Client: A phenylalanine sits on a helix in the middle of this site, with two binder helices resting against it. What are we looking at?

The target is a DUF1993 domain-containing protein from Alphaproteobacteria: MTLSLYDVSIPVFSRALQNMSAFLEKARTWADETGLEHDEILNSSLYPDTPSLIGQVQSACDAARLTAVRVAATEPLDIPATDNTFDDLEARIVRTLGYLDAVPRDAMDGREDMKVVLTRPEHEVTFTTREYMLSFALPNFFFHVAMAFAVLRHNGVPVSKPDFISGRYTE

The starting minibinder has 72 residues: SDDEEEAEELIEKAEEMIENGAPPEEVGLALIKVQIFIAMNLDAEAMRRLLLRLYKVSEKAFERFIERQLKK

Predicted starting complex, target first:
């Protein structure tokens, strides 16, 4: 059976990022309605040594974008980690979605057994593209989306399972 | 709760797969399943606790995968 690297990644990342955009908007609306400062949510984390909501959104976007760079050899897109507001996070998601939309299917499909090299300080680690996608890229991406969602719920934002799965179509 | 117990069992199964040297692709998919199950079914407190635990499992999985690649 032939794995489509495109089908398991690009539309999957895009759907999840769209859902995250929607539940971030719910968080903003809820903060405005309840009088909670945006920074209290944006800079909140699940545990002192873990990334904040801002950090989790940045990491989810980075995971999706870097997958395209490593698998499709697309031009790198550098989005500085300077986010401070909900608008900054939405702009990051919009830019990431646009980047993913530009990835051609034929830049990914057919490359399943080629190599992806990750450079680390002490050594290089080599995967097949299939191994990279299934064992690292997808799990890492969804972990950060789930963590962002958990930070919101930790702060009392009333988001739930439909928001995670369906996003703006939950109503 | 029954869902919390199921999430714990899924985490334990993923840990067992890692210990037994399951293919990295299968471990990765198992981790995604657990992440989604936790996000979909648990309350905020259980979600926080179990996602933090799963973070450590995910780090261990990646370390084991690196070890295997370096031996090739």
């Amino acid at each position: 059976m032939t794995l489509s690297l495109y089908d398991v990644s690009i539309p999957v990342f895009s759907r999840a990022l769209q859902n995250m955009s929607a539940f971030l908007e719910k968080a903003r609306t809820w903060a405005d309605e309840t009088g909670l400062e945006h920074d209290e949510i944006l800079n909140s984390s699940l545990y002192p040594d873990t990334p904040s909501l801002i950090g989790q959104v940045q990491s989810a976007c980075d995971a999706a974008r870097l997958t395209a760079v490593r698998v499709a050899a697309t031009e790198p897109l550098d989005i500085p980690a300077t986010d401070n507001t909900f608008d900054d996070l939405e702009a990051r998601i919009v830019r990431t979605l646009g980047y993913l939309d530009a990835v051609p299917r034929d830049a990914m499909d057919g490359r399943e057994d080629m190599k992806v090299v990750l450079t680390r300080p002490e050594h290089e680690v080599t995967f097949t593209t299939r191994e990279y996608m299934l064992s690292f890229a997808l799990p890492n991406f969804f972990f950060h989306v789930a963590m962002a969602f958990a930070v919101l719920r930790h702060n009392g934002v009333p988001v739930s399972k439909p928001d995670f799965i369906s996003g703006r179509y939950t109503e | 709760s029954d869902d919390e117990e199921e999430a714990e069992e899924l985490i334990e199964k993923a840990e067992e797969m890692i210990e037994n040297g399951a293919p990295p692709e299968e471990v990765g998919l198992a981790l995604i399943k657990v992440q989604i199950f936790i996000a979909m079914n648990l309350d905020a407190e259980a979600m926080r606790r179990l996602l933090l635990r799963l973070y450590k499992v995910s780090e261990k999985a990646f370390e084991r995968f690196i070890e295997r690649q370096l031996k090739k």

Consultant: That is target Phe143, part of a largely hydrophobic surface covered by the binder's second and third helices. All structures and binding effects here are computed and would need experimental confirmation. Each design is compared with the parent sequence, the best one so far.

Client: I need a binder at least as good as the start. Does D43L+L70D clear that bar?

Consultant: No, it is predicted to fall short. Originally, binder loop residue Asp43 grazes target Arg153, and Leu70 in helix 3 rests on target His123. The variant has no reliable placement, so its contacts cannot explain the loss.

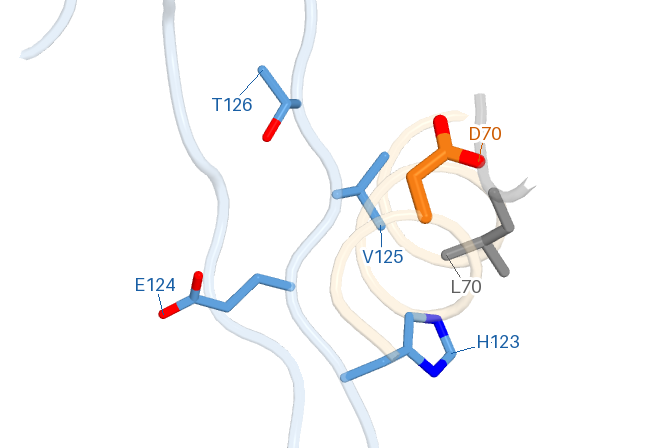
L70D, overlaid on the earlier pose, with the old side chain gray, the new one orange and target His123, Glu124, Val125 and Thr126 blue. Dashes in these pictures mark polar contacts in a single prediction; a bond that most other predictions lack is treated as absent in the text.

Client: How does S58L+F62N stack up against the parent sequence?

Consultant: Far ahead in predicted binding, and it becomes the parent sequence. In binder helix 3, Ser58 has no stable partner, whereas leucine reaches target Phe143, plausibly burying more of its ring. Binder Asn62 keeps target Phe136 but loses Phe127, and binder Glu25 gains a salt bridge to target Arg130. Neither change can be credited alone.

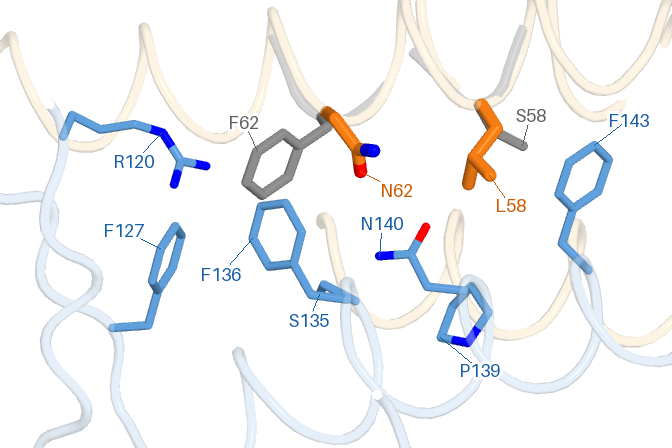
S58L+F62N near target Phe127, Phe136, Asn140 and Phe143.

Client: Tell me if L29G+R48Q compromises binding.

Consultant: Yes, predicted binding suffers. In helix 3, binder Gln48 keeps arginine's hydrogen bond to the target's Leu46 backbone and adds one to His154, but loses Tyr47. Binder Gly29 gives up a faint contact with target Leu134, and its flexibility may destabilize helix 2.

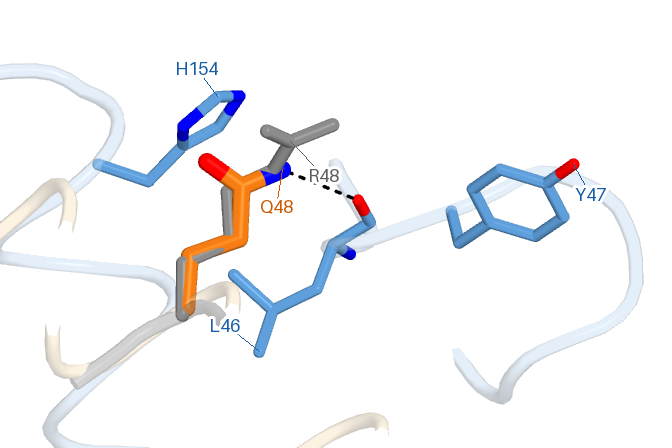
R48Q beside target Leu46, Tyr47 and His154.

Client: Does Q69L+L70Q represent an improvement?

Consultant: No, a predicted regression. Near the binder's C-terminus, Leu69 keeps target Phe127 but loses Val125, while binder Gln70 adds a hydrogen bond to target His123. Binder Pro24 and Glu25 lose backbone hydrogen bonds to target Ser135, which may outweigh that gain.

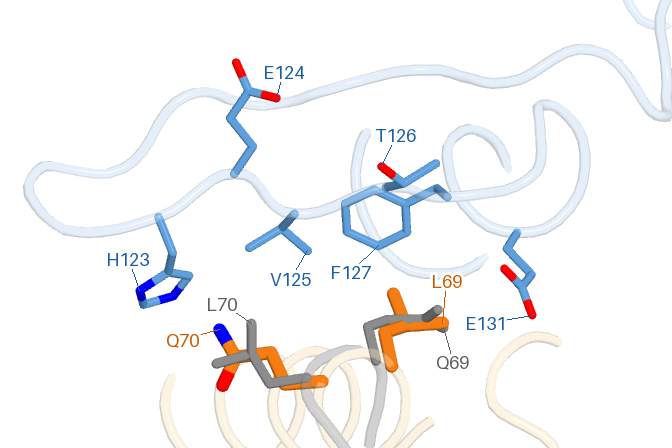
Q69L+L70Q near target His123, Val125 and Phe127.

Client: Describe the change in predicted affinity from P24N+G28Y.

Consultant: Predicted affinity falls sharply. Early in binder helix 2, the Pro24 backbone bonds to target Ser135, and Gly28 lies close to target Leu134, Ser135 and Pro139. Tyrosine may not fit there, though the variant yields no trustworthy pose to check.

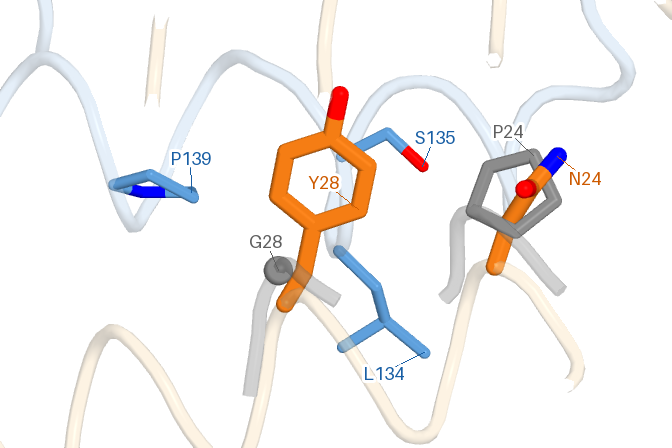
P24N+G28Y near target Leu134, Ser135 and Pro139.

Client: Is M40F+L51Y at least as good as the parent sequence?

Consultant: No, it is predicted to fall far short. Binder Phe40 retains methionine's target partners, Lys161, Phe164 and Ile165. Binder Tyr51 keeps target Ala146 and Met147 and adds Ala150. However, binder Ile36 loses target Phe142 and the salt bridge disappears, suggesting that the rigid rings disturb the fit.

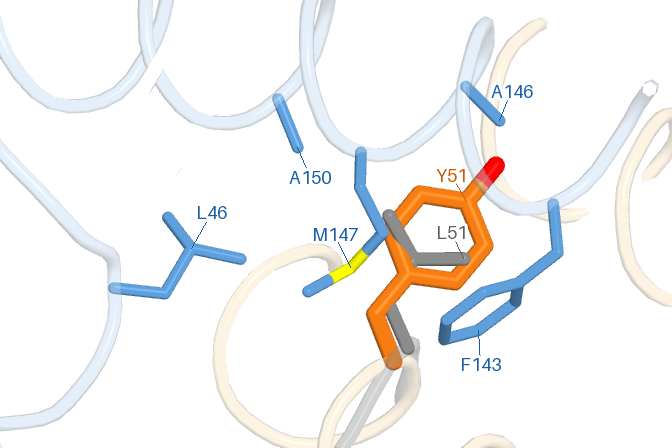
L51Y against target Ala146, Met147 and Ala150.

Client: How does E25L+I32M compare?

Consultant: Behind the parent sequence, by prediction. In helix 2, binder Leu25 still touches target Leu134 but cannot form the salt bridge to Arg130. Binder Met32 meets the same target residues as isoleucine: Leu138, Pro139 and Phe142. Either lost charge or altered shape could be responsible.

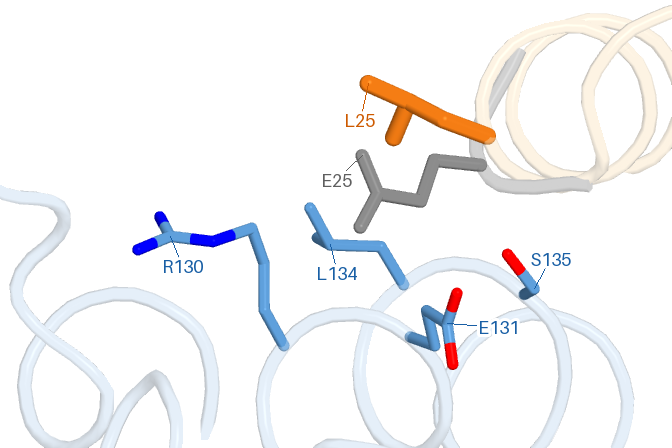
E25L near target Arg130, Glu131, Leu134 and Ser135.

Client: Does M40F+A44E compromise binding?

Consultant: Yes, severely, in the prediction. Binder Glu44, early in helix 3, stays on target Arg153 and adds a hydrogen bond to His154. But binder Phe40 loses target Ile165, and binder Ala39 and Ile36 lose target Phe164 and Phe142. Both designs with Phe40 fare badly, which casts suspicion on it without isolating it.

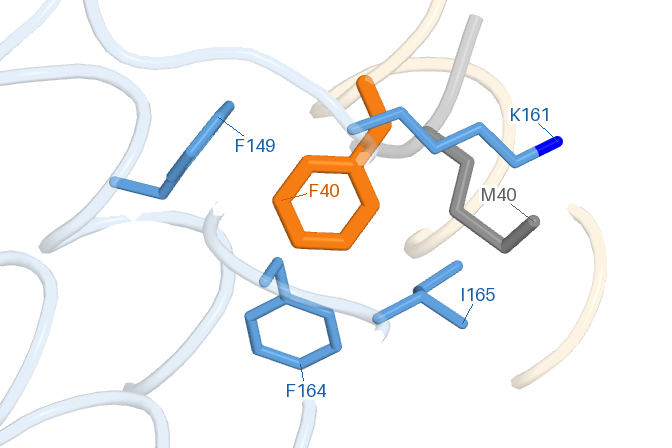
M40F near target Phe149, Lys161, Phe164 and Ile165.

Client: Is L52Y+F65A an improvement?

Consultant: Yes, a predicted improvement, and both helix 3 changes carry forward. Binder Leu52 touches only target Tyr47; tyrosine also reaches Asp49 and Thr50 in that loop, hydrogen bonding to Asp49. A polar ring plausibly suits this edge. Binder Ala65 keeps target Phe136 but loses Ser135, while binder Gln69 regains a hydrogen bond to target Glu131, so either change could contribute.

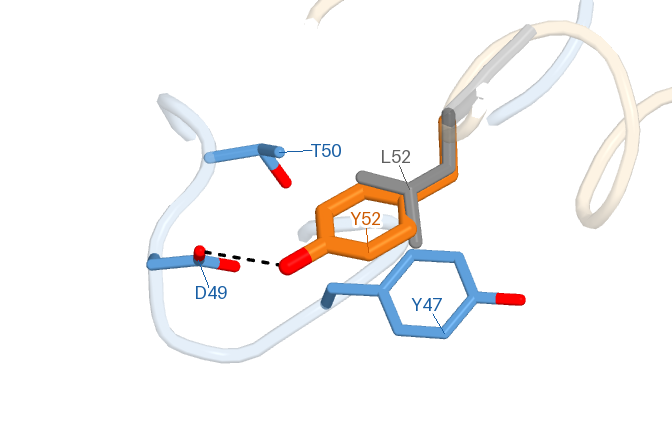
L52Y beside target Tyr47, Asp49 and Thr50.

Client: What happens to predicted affinity with R48E+Y52L?

Consultant: Predicted affinity drops steeply. Binder Leu52 gives up target Asp49 and Thr50, and binder Glu48 loses target Tyr47 and the Leu46 backbone bond, despite bonding to His154. Glutamate cannot normally donate a hydrogen bond to a backbone carbonyl, which may loosen the hold on this loop.

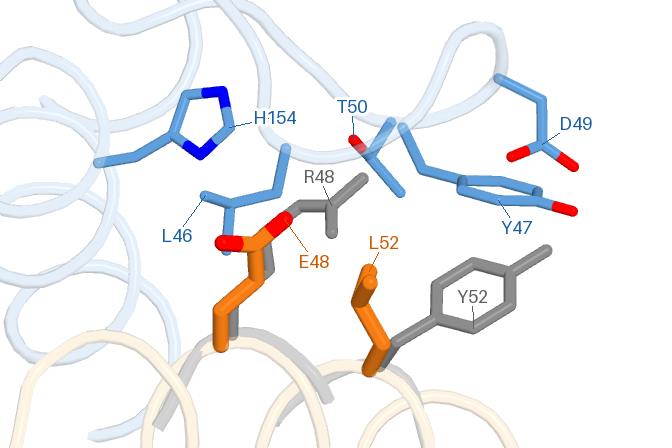
R48E+Y52L near target Leu46, Tyr47, Asp49 and His154.

Client: Does A39M+R49W clear the bar set by the parent sequence?

Consultant: No, its predicted binding falls short. In helix 2, binder Met39 extends beyond alanine's contact with target Phe164 to Ala146 and Phe149. Binder position 49 only brushes target Tyr47 with either side chain. The contacts do not explain the decline.

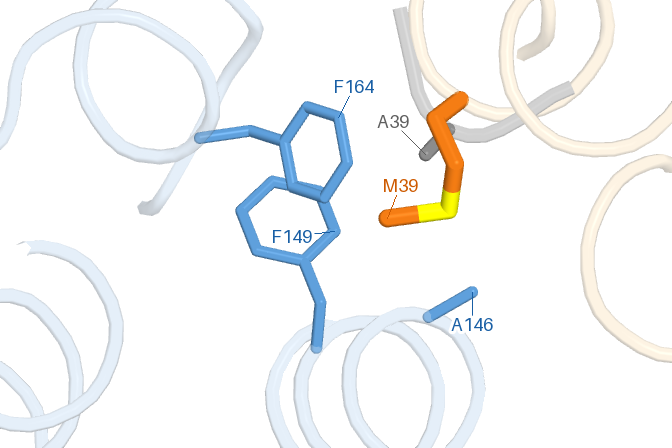
A39M against target Ala146, Phe149 and Phe164.

Client: Where does G28S+Q35F stand against the parent sequence?

Consultant: Far behind in modelled binding. Binder Phe35, midway along helix 2, keeps target Phe143 but loses Phe142 and glutamine's hydrogen bond to the Pro139 backbone. Binder Ser28 gains a bond to the target's Leu134 backbone, yet binder Pro24 loses its bond to target Ser135. Crowding and the loss of a central polar contact are both plausible causes.

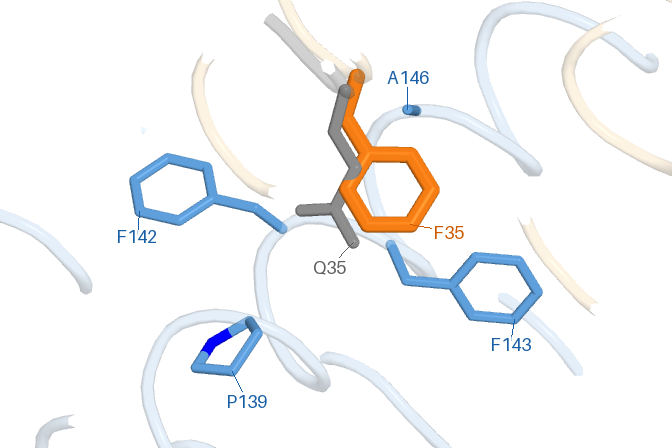
Q35F near target Pro139, Phe142, Phe143 and Ala146.

Client: Tell me whether M40L+L58F weakens binding.

Consultant: Yes, it is expected to. Binder Leu40 adds target Phe164, while binder Phe58 keeps target Phe143 and trades Asn140 for Pro139. The binder's backbone bonds to target Ser135 disappear, hinting that the new shapes shift helix 2.

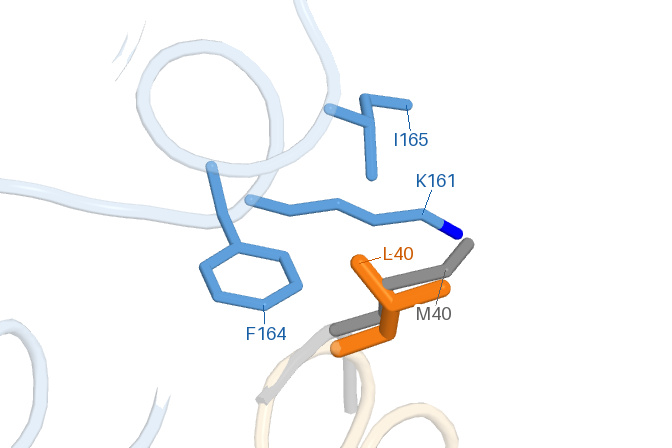
M40L beside target Lys161, Phe164 and Ile165.

Client: Does R48L+L58S improve binding?

Consultant: No, a large predicted regression. The design removes binder Arg48, which holds the target's Leu46 backbone, and binder Leu58, which lies against target Asn140 and Phe143. No dependable pose emerges, perhaps because two separate anchors go at once.

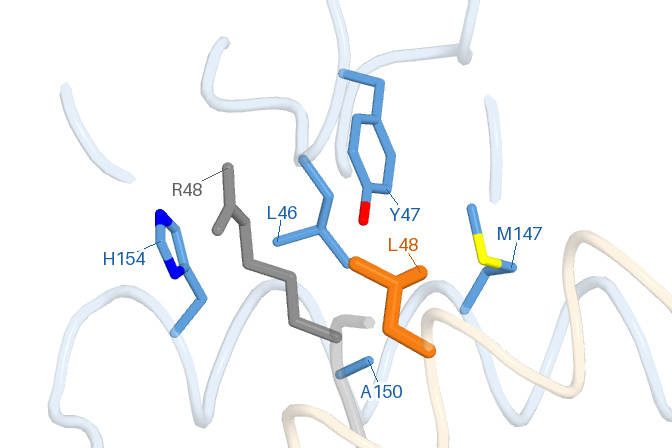
R48L near target Leu46, Tyr47 and His154.

Client: Describe how Q35E+Y55E affects predicted affinity.

Consultant: Predicted affinity rises, making this the parent sequence. Binder Glu35 still lies against target Phe142 and Phe143, and its hydrogen bond moves from the backbone of target Pro139 to that of Phe143. In helix 3, binder Glu55 keeps target Phe143 but loses Thr50. Binder Leu58 gains target Pro139, and binder Asn62 bonds to target Asn140, so the benefit may come from better seating rather than charge.

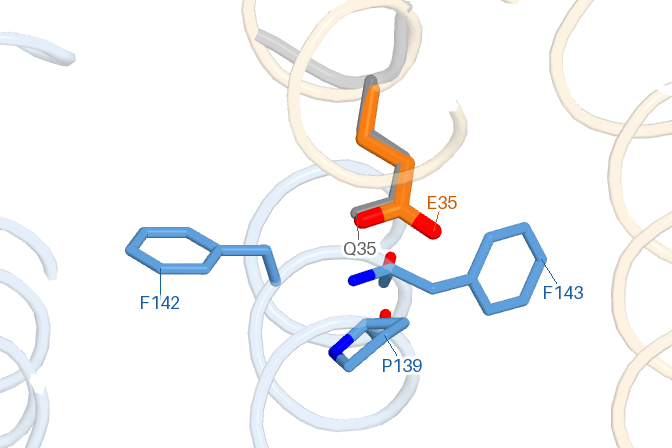
Q35E beside target Pro139, Phe142 and Phe143.

Client: I need to at least match that. Does D3E+F37Y?

Consultant: Yes, it roughly matches in predicted binding, though the parent sequence stays. Binder positions 3 and 37, in helices 1 and 2, make no lasting target contact before or after, which fits the result.

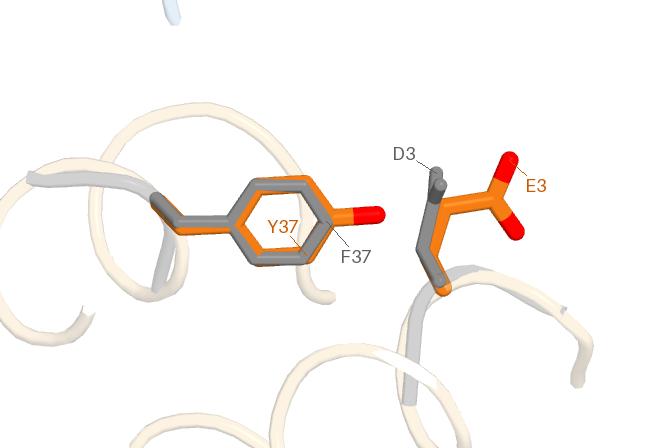
D3E+F37Y, with no target residue near enough to draw.

Client: How does M40Y+R48G stack up?

Consultant: Behind, according to the prediction. Binder Tyr40 keeps target Lys161 and Ile165. Binder Gly48 only skims target Leu46 and Tyr47, losing His154 and arginine's hydrogen bond, which is a likely contributor.

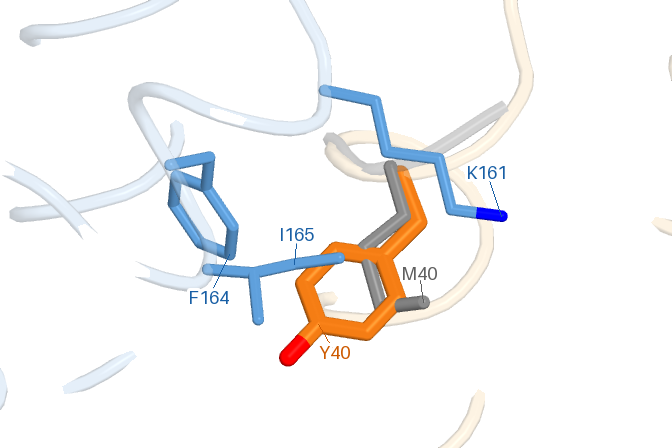
M40Y near target Lys161, Phe164 and Ile165.

Client: Does L50Q+Y52L represent an improvement?

Consultant: No, predicted binding is about level, and neither change is kept. Binder position 50 stays off the interface. Binder Leu52 keeps target Tyr47 and exchanges Asp49 and Thr50 for Leu46. Tyrosine's hydrogen bond thus seems dispensable here, which points tentatively to R48E as the larger problem in R48E+Y52L.

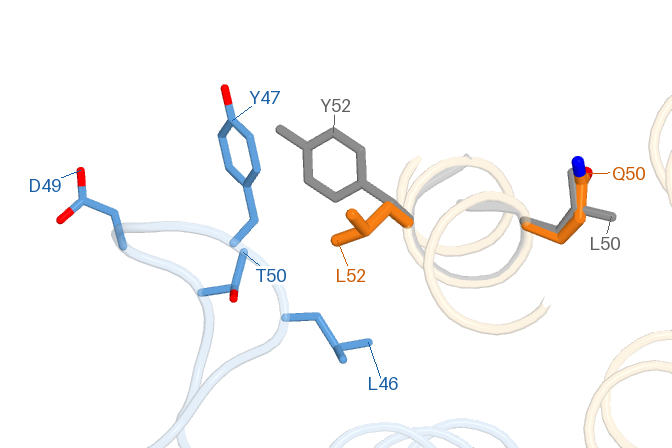
L50Q+Y52L with target Leu46, Tyr47, Asp49 and Thr50.

Client: Which design is best overall?

Consultant: The one carrying Q35E+L52Y+Y55E+S58L+F62N+F65A. It is predicted to bind far better than the start, with a confidently modelled interface.

Its sequence is: SDDEEEAEELIEKAEEMIENGAPPEEVGLALIKVEIFIAMNLDAEAMRRLLYRLEKVLEKANERAIERQLKK

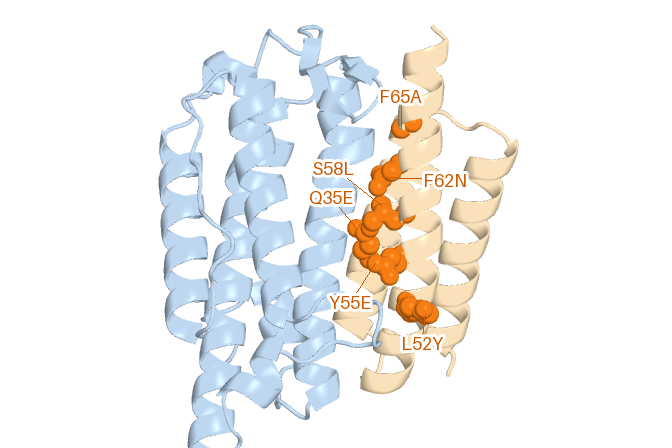
The final complex, with the target pale blue, the binder pale orange and side chains that differ from the start as orange spheres.

Client: So what does this target want from a binder?

Consultant: The predictions favor covering target Phe143 from both helices, with leucine at binder position 58, a hydrogen-bonding side chain such as glutamate at 35, and glutamate accepted at 55. Around that center, they favor nonaromatic hydrophobic residues: binder Ile32 on target Leu138 and Pro139, binder Met40 on target Lys161 and Ile165, and binder Leu51 on target Ala146 and Met147.

Farther out, they favor binder Arg48 reaching the target's Leu46 backbone, binder Asn62 bonding to target Asn140, and small residues at binder positions 28, 39 and 44. Binder position 52 can take tyrosine or leucine.

Designs fare worse when they replace binder Arg48, Met40 or Gly28, or put aromatic rings at binder positions 35, 51 or 58. Because the changes come in pairs, each preference is an inference. Avoid adding bulk just to touch more of the target, since several designs gain local contacts and still lose predicted affinity.